The target is a DUF968 domain-containing protein from Rhodanobacter.

Target sequence: MKRSELKRRTPLKTHHALKGGGRLACNTTLKPSTKRMRPSRSTDTPTAEESERMLLVKRLGCLCCRRNAAMGMALPYSGPCEAHHLLSGGRRIGHDHTIGLCPWHHRGVPPTSMLERDAIARYGPSVATGSKPFHAMYGSDAELLATQNALLALDALQSRE

Starting binder sequence: MFRELFDAAYELMEVGNDPFQMQIARKILKRIVIYVASLPPEEREEARREIREYVKDESSSEEARRKFVEIIEEIEEELEEEIRRSQ

Structure prediction before any mutation:
């Protein structure tokens, strides 16, 4: 039995530096480019790290479809999805504040021609068909982002194996 | 790392009550517990100490703390049963 992954078992004994509240969140207000230039919003070219994150976000699939599957509901699409940029104050927060949504849950585009009310009944609400019902079923933006980040973390663990 | 993985699981437990989200958090915590169990005794004790400190320091909600502890205890019980079965 080969356990080569264990050879680095604690190269980083969880560094003590940081207990301080890394839980906050998308809610943190950034100062507009006073200290550290932030590429302005999501209209800037993403960094390499942001680009890799968005590729994984798309590959991991739609969060709403994953929840639908767990609840025995139909899925409008399968496979890779789109990166939906979360908003704060009507503006995109950044390329690292993206979640994966299929064309239905993201843009209200059903997989076949159907009435909007039928698509909502079958696949759940889309963020494009009304944010209140969408968030009531699938959670707030903060909950969705936390779910996405957890899936990315879990994917990273599996990839190291 | 440990910290980043705990932050992801803890954030899910803090903001969400959905069973699907809790299942994701549980998967992350299980991987961590299994990893700690695989460490040499000295490193294992240090890792457990860091986990206990994280739970004390990061728990701004008694409910989130209880969920965290309950999930970890359930995972530890599962590992003990698995070890018993493999004897």
């Amino acid at each position: 039995m080969k356990r080569s992954e264990l050879k680095r078992r604690t190269p980083l004994k969880t560094h003590h530096a940081l207990k301080g509240g890394g839980r906050l969140a998308c809610n943190t207000t950034l100062k507009p480019s006073t200290k550290r230039m932030r590429p302005s919003r999501s209209t800037d070219t993403p960094t390499a790290e942001e680009s890799e994150r968005m590729l994984l976000v798309k590959r991991l699939g739609c969060l709403c479809c994953r929840r639908n599957a767990a609840m025995g509901m139909a899925l409008p699409y399968s496979g890779p999805c789109e990166a939906h940029h979360l908003l704060s104050g009507g503006r995109r927060i950044g390329h690292d504040h993206t979640i994966g949504l299929c064309p239905w849950h993201h843009r209200g585009v059903p997989p076949t021609s159907m009435l909007e009310r039928d698509a909502i009944a079958r696949y759940g609400p889309s963020v494009a068909t009304g944010s209140k019902p969408f968030h009531a079923m699938y959670g707030s933006d903060a909950e969705l982002l936390a779910t996405q980040n957890a899936l990315l973390a879990l994917d990273a663990l599996q990839s190291r194996e | 790392m440990f910290r980043e993985l705990f932050d992801a699981a803890y954030e899910l437990m803090e903001v969400g009550n959905d069973p699907f989200q809790m299942q994701i958090a549980r998967k992350i915590l299980k991987r961590i517990v299994i990893y700690v169990a695989s460490l040499p005794p000295e490193e294992r004790e240090e890792a457990r100490r860091e986990i206990r400190e994280y739970v004390k320091d990061e728990s701004s909600s008694e409910e989130a703390r209880r969920k965290f502890v309950e999930i970890i205890e359930e995972i530890e019980e599962e590992l003990e049963e698995e070890i018993r079965r493999s004897q």

Every structure and binding outcome here is a computed prediction rather than a measurement.

## Mutant 1

Do F20W, K27E and Y35H raise, lower or preserve binding to the target?

Prediction: They raise it. On binder helix 2, W20 keeps phenylalanine's packing against target R66 and R67, and its larger ring also reaches A70 and T147. E27 still touches target L154, while H35 grazes R160. The binder shifts, and its N17 gains a hydrogen bond to target E143. Wider ring contact may explain the gain, though no mutation is isolated. This mutant becomes the parent sequence.

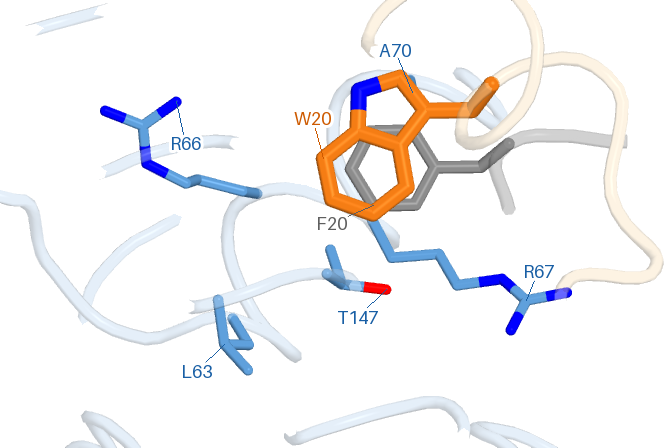
F20W beside target L63, R66, R67, A70 and T147, with the old side chain gray, the new one orange and target residues blue. These views use one predicted model apiece and draw its polar contacts as dashes; the text follows the consensus of the predictions, so the two can differ.

## Mutant 2

Is combining L12A, I24V, E27I and I28L harmful or helpful to the complex?

Prediction: Very harmful. On binder helix 1, A12 retains target A146 but loses T147 and A150. V24 also loses target A150, I27 stays on L154, and L28 adds A153. The binder moves, and its R31 leaves target L157 and Q158. Shortening side chains 12 and 24 probably leaves the hydrophobic interface underfilled.

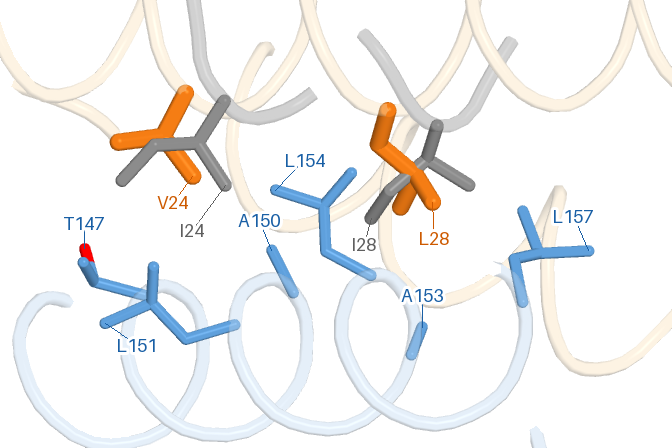
I28L and I24V near target T147, A150, L151, A153, L154 and L157.

## Mutant 3

Would swapping the parent sequence for the E11D, D57S mutant improve binding?

Prediction: No, it's a lateral change. Binder E11 only brushes target A146, whereas D11 forms a salt bridge with target R8 in a shifted pose. Position 57, on binder helix 3, makes no lasting target contact either way. The new charge pair brings no evident benefit, and the parent sequence stays.

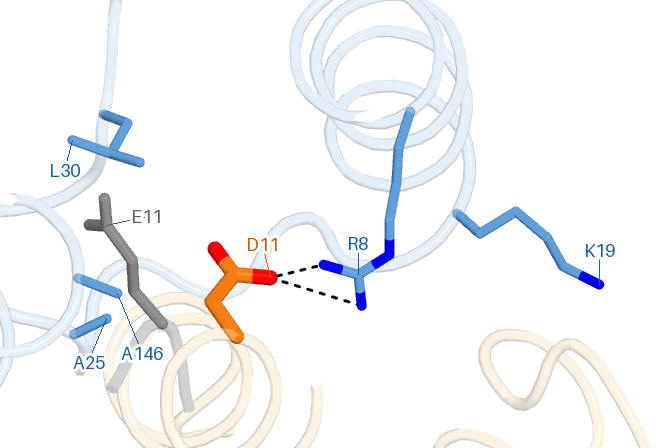
E11D with target R8, K19, A25, L30 and A146.

## Mutant 4

Weaker or stronger: the binder with E11K, L12K, Q21F and I28E?

Prediction: Much weaker, with no reliable placement on the target. In the parent sequence, L12 and I28 cover target A146, T147, A150 and L154, and Q21 hydrogen-bonds to target T147. Putting charges at 12 and 28 probably disrupts this largely nonpolar patch, and phenylalanine cannot supply glutamine's hydrogen bond.

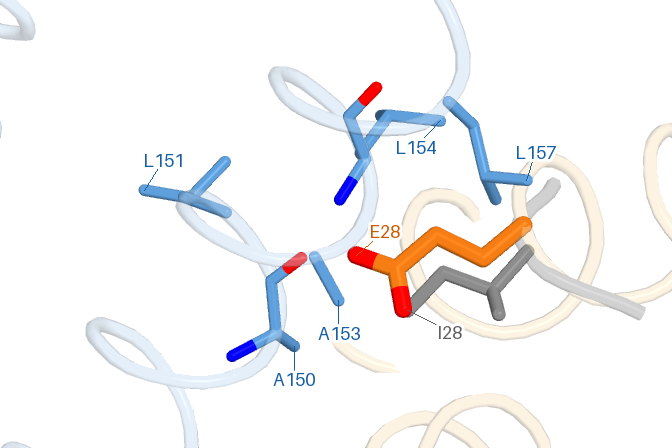
I28E overlaid on the parent sequence's pose, near target A150, L151, A153, L154 and L157.

## Mutant 5

Do E11F, E27L, R31A and Y54H hurt or help binding?

Prediction: They hurt badly, leaving the binding arrangement uncertain. Alanine removes the long R31 side chain that lies against target L157 and Q158. F11 and L27 replace acidic residues beside target A146 and L154 with greasy ones, while binder Y54 has no stable target contact to lose. These contacts do not single out a cause.

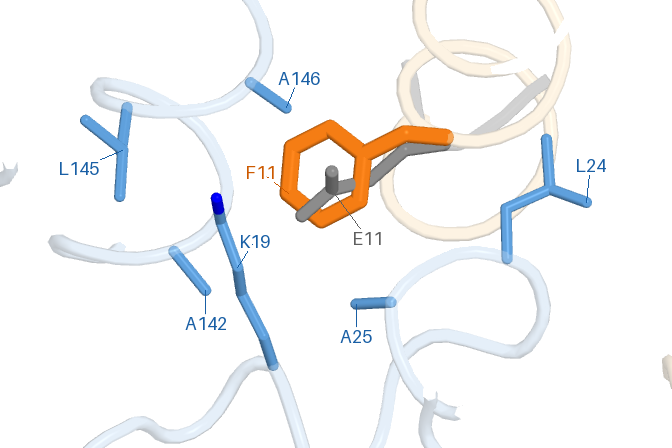
E11F overlaid on the parent sequence's pose, near target K19, L24, A25, A142, L145 and A146.

## Mutant 6

After L12F and E27A, how well does this binder bind?

Prediction: Probably far less well than before, and no dependable pose emerges. Binder L12 fits against target A146, T147 and A150, where a rigid aromatic ring may be a poor match. Alanine also trims away most of the E27 side chain that touches target L154, so either mutation could contribute.

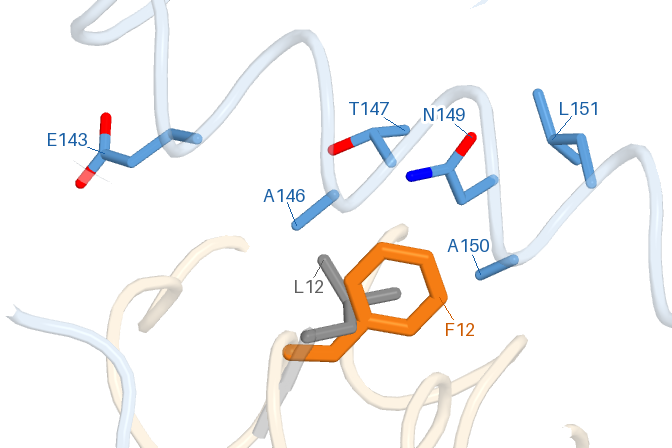
L12F overlaid on the parent sequence's pose, near target E143, A146, T147, N149, A150 and L151.

## Mutant 7

Do E14S, I24T, E27D and R31H raise, lower or preserve binding?

Prediction: They lower it sharply, and the model cannot settle on a complex. Binder E14 has no persistent target contact, but I24, E27 and R31 line the target helix from A150 to Q158. Their shorter or more polar replacements plausibly cover its leucines less well.

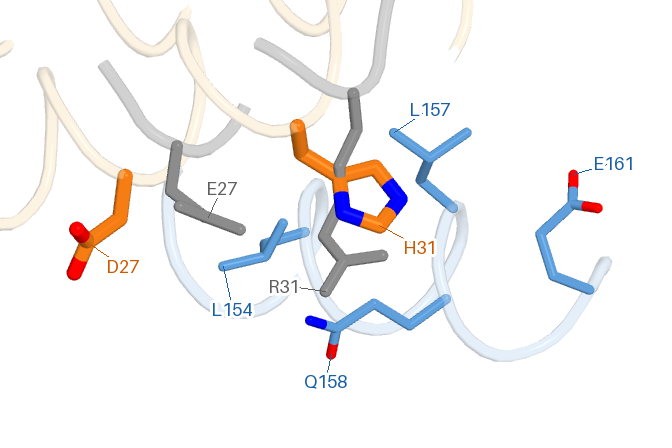
R31H and E27D with target L154, L157, Q158 and E161.

## Mutant 8

Is combining L5I, Y10F, N17K and I24F harmful or helpful?

Prediction: Harmful. Binder I5 keeps target A153 and L157, and position 10 stays out of contact. In the binder's loop, K17 loses asparagine's hydrogen bond to target E143. F24 trades target A150 for T147 and L154 while keeping L151. As the pose shifts, binder A8 meets target N149, but binder D18 stops packing against R67. The ring's bulk or the lost hydrogen bond may be responsible.

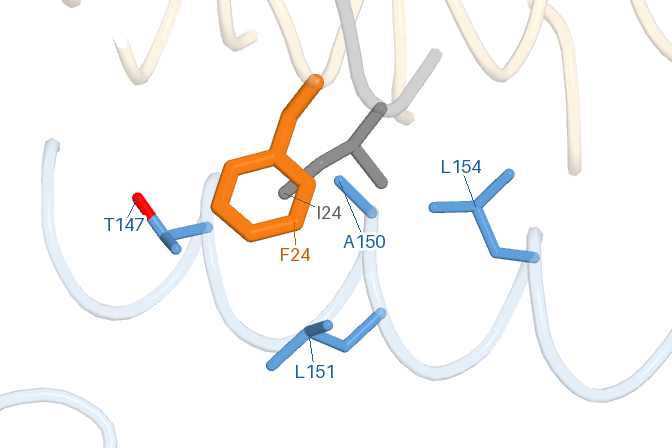
I24F among target T147, A150, L151 and L154.

## Mutant 9

Would swapping the parent sequence for the E4R, I28L mutant improve binding?

Prediction: Yes, an improvement. Binder E4 has no regular target partner, whereas R4 forms a salt bridge with target E49. L28 keeps target A150 and L154 and adds A153, perhaps because leucine branches farther from the backbone. The shifted binder gives up packing between its D18 and target R67, and between its I24 and target A150, along with its Q21 hydrogen bond to T147.

I28L also appears in mutant 2, suggesting that the accompanying mutations cause that setback. E4R and I28L both join the parent sequence.

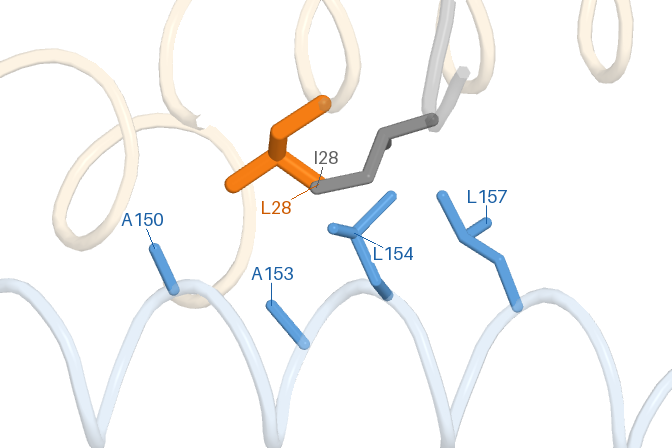
I28L against target A150, A153, L154 and L157.

## Mutant 10

Weaker or stronger: the binder with D7K, Q21M, D57N and S59P?

Prediction: Stronger. Binder Q21 only skims target Y138, E143 and T147, while flexible, nonpolar M21 packs against E143. Positions 57 and 59 remain out of contact. K7 gives up aspartate's salt bridge with target R8, and binder N17 loses its hydrogen bond to target E143 as the pose adjusts. Methionine's packing may help, but the contacts explain the gain only partly. All four mutations are carried forward.

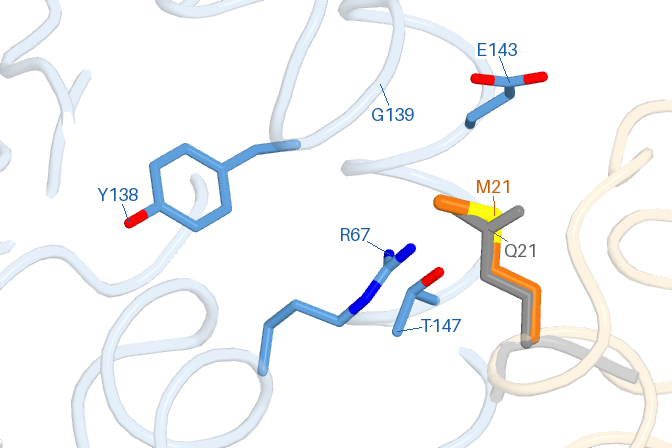
Q21M with target R67, Y138, G139, E143 and T147.

## Mutant 11

Do N17S and R31A hurt or help binding?

Prediction: Neither. Binder N17 hardly reaches target E143, whereas S17 hydrogen-bonds to it through side chain and backbone. A31 reduces arginine's packing on target L154 to glancing contact with L154 and L157, and binder M1 leaves target R160. Gains and losses may cancel, so the parent sequence is unchanged.

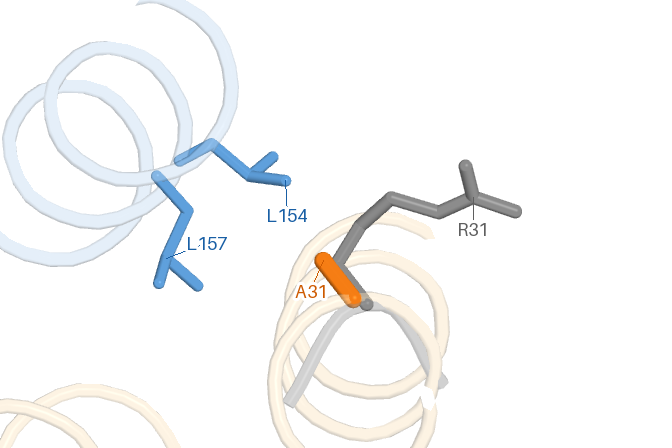
R31A beside target L154 and L157.

## Mutant 12

After M1L, D18E and I24T, how well does this binder bind?

Prediction: Probably less well than before. Binder L1 keeps the contact with target R160, and E18 keeps the salt bridge to R67. T24 rests against target L151, replacing isoleucine's light contacts with T147, A150, L151 and L154, and binder E27 settles onto L154. Little contact is visibly lost, though a hydroxyl may suit this nonpolar surface poorly.

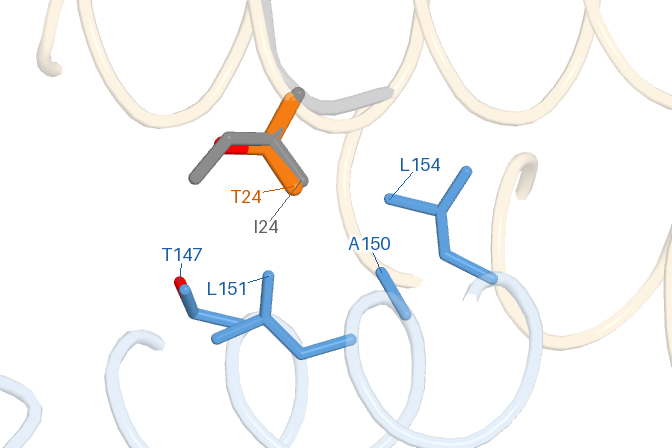
I24T near target T147, A150, L151 and L154.

## Mutant 13

Do M1R, D18Q, M21I and L28F raise, lower or preserve binding?

Prediction: They lower it greatly. Binder R1 loses target R160, possibly through charge repulsion, while I21 stays on E143. Neutral Q18 exchanges the salt bridge to target R67 for hydrogen bonds with A136 and E143 and packing on Y138 and G139. F28 loses target A153. The binder shifts, moving its W20 from target R66 toward L63 and Y138. The new contacts apparently cannot make up for those lost.

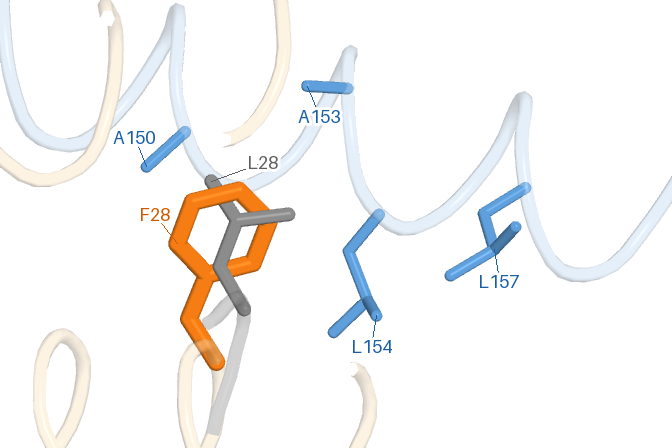
L28F against target A150, A153, L154 and L157.

## Mutant 14

Is combining L12I, D18L, E27Q and L28V harmful or helpful?

Prediction: Very harmful. Binder I12 retains target A146 and T147, and Q27 sits more firmly on L154. However, uncharged L18 cannot pair with target R67, and shorter V28 misses A153, despite extra packing from binder A8 and M21. Mutant 13 loses the same two interactions, suggesting that one or both matter.

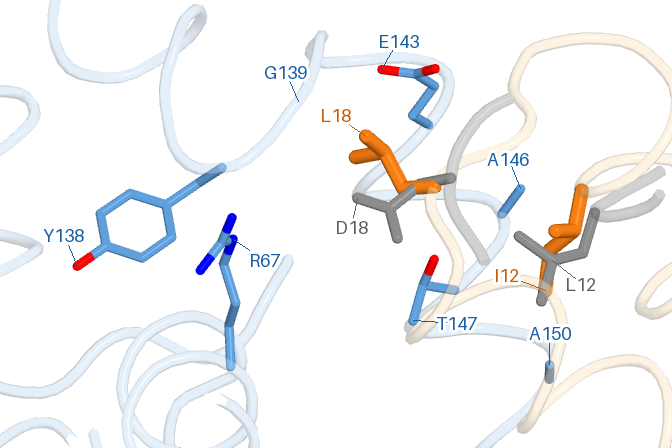
L12I and D18L with target R67, Y138, G139, E143, A146, T147 and A150.

## Mutant 15

Would swapping the parent sequence for the M1F, L28I mutant improve binding?

Prediction: No, a large setback. Binder F1 still touches target R160, but I28 loses A153 while keeping A150 and L154. Binder R31 slides from target L154 to L157 and Q158, and binder E27 packs on L154. Leucine's reach again seems valuable, although M1F may share the blame.

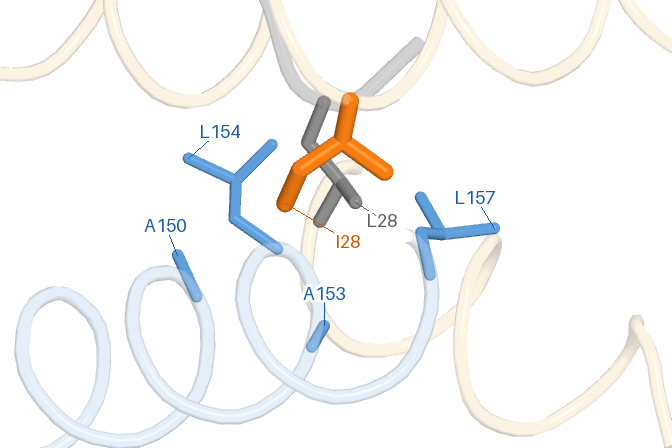
L28I against target A150, A153, L154 and L157.

## The final design

Mutant 10 is the best overall, with a confidently modelled interface and far better predicted binding than the start. It carries E4R, D7K, F20W, Q21M, K27E, I28L, Y35H, D57N and S59P.

Final sequence: MFRRLFKAAYELMEVGNDPWMMQIARELLKRIVIHVASLPPEEREEARREIREYVKNEPSSEEARRKFVEIIEEIEEELEEEIRRSQ

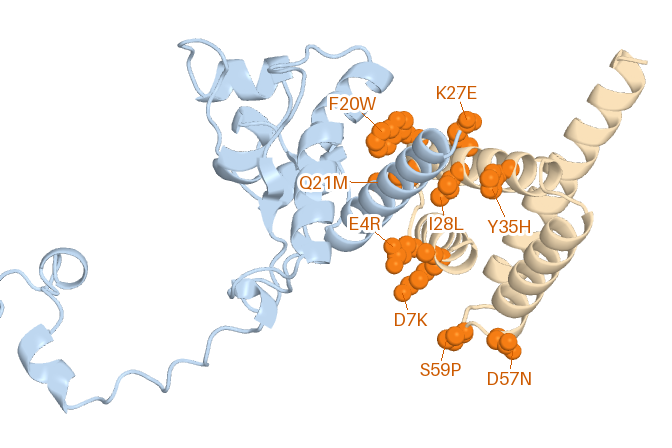
The whole final complex, with the target pale blue, the binder pale orange and side chains that differ from the start as orange spheres.

## What this target wants

The predictions favor close nonpolar packing along the target helix from E143 to L157. On the binder, that means L5 against target A153 and L157, L12 against A146 and T147, M21 and V15 against E143, and L28 spanning A150, A153 and L154. Around target R66 and R67, they favor a large aromatic at binder position 20, with D18 supplying a negative charge for R67.

Because the mutations come in groups, individual preferences remain inferences. The predictions argue against charges at binder positions 12 and 28, other sizes or shapes in place of L12, I24 and L28, and removing the charge at 18. Positions 17 and 31 appear more forgiving, and an added salt bridge or hydrogen bond does not by itself ensure better predicted binding.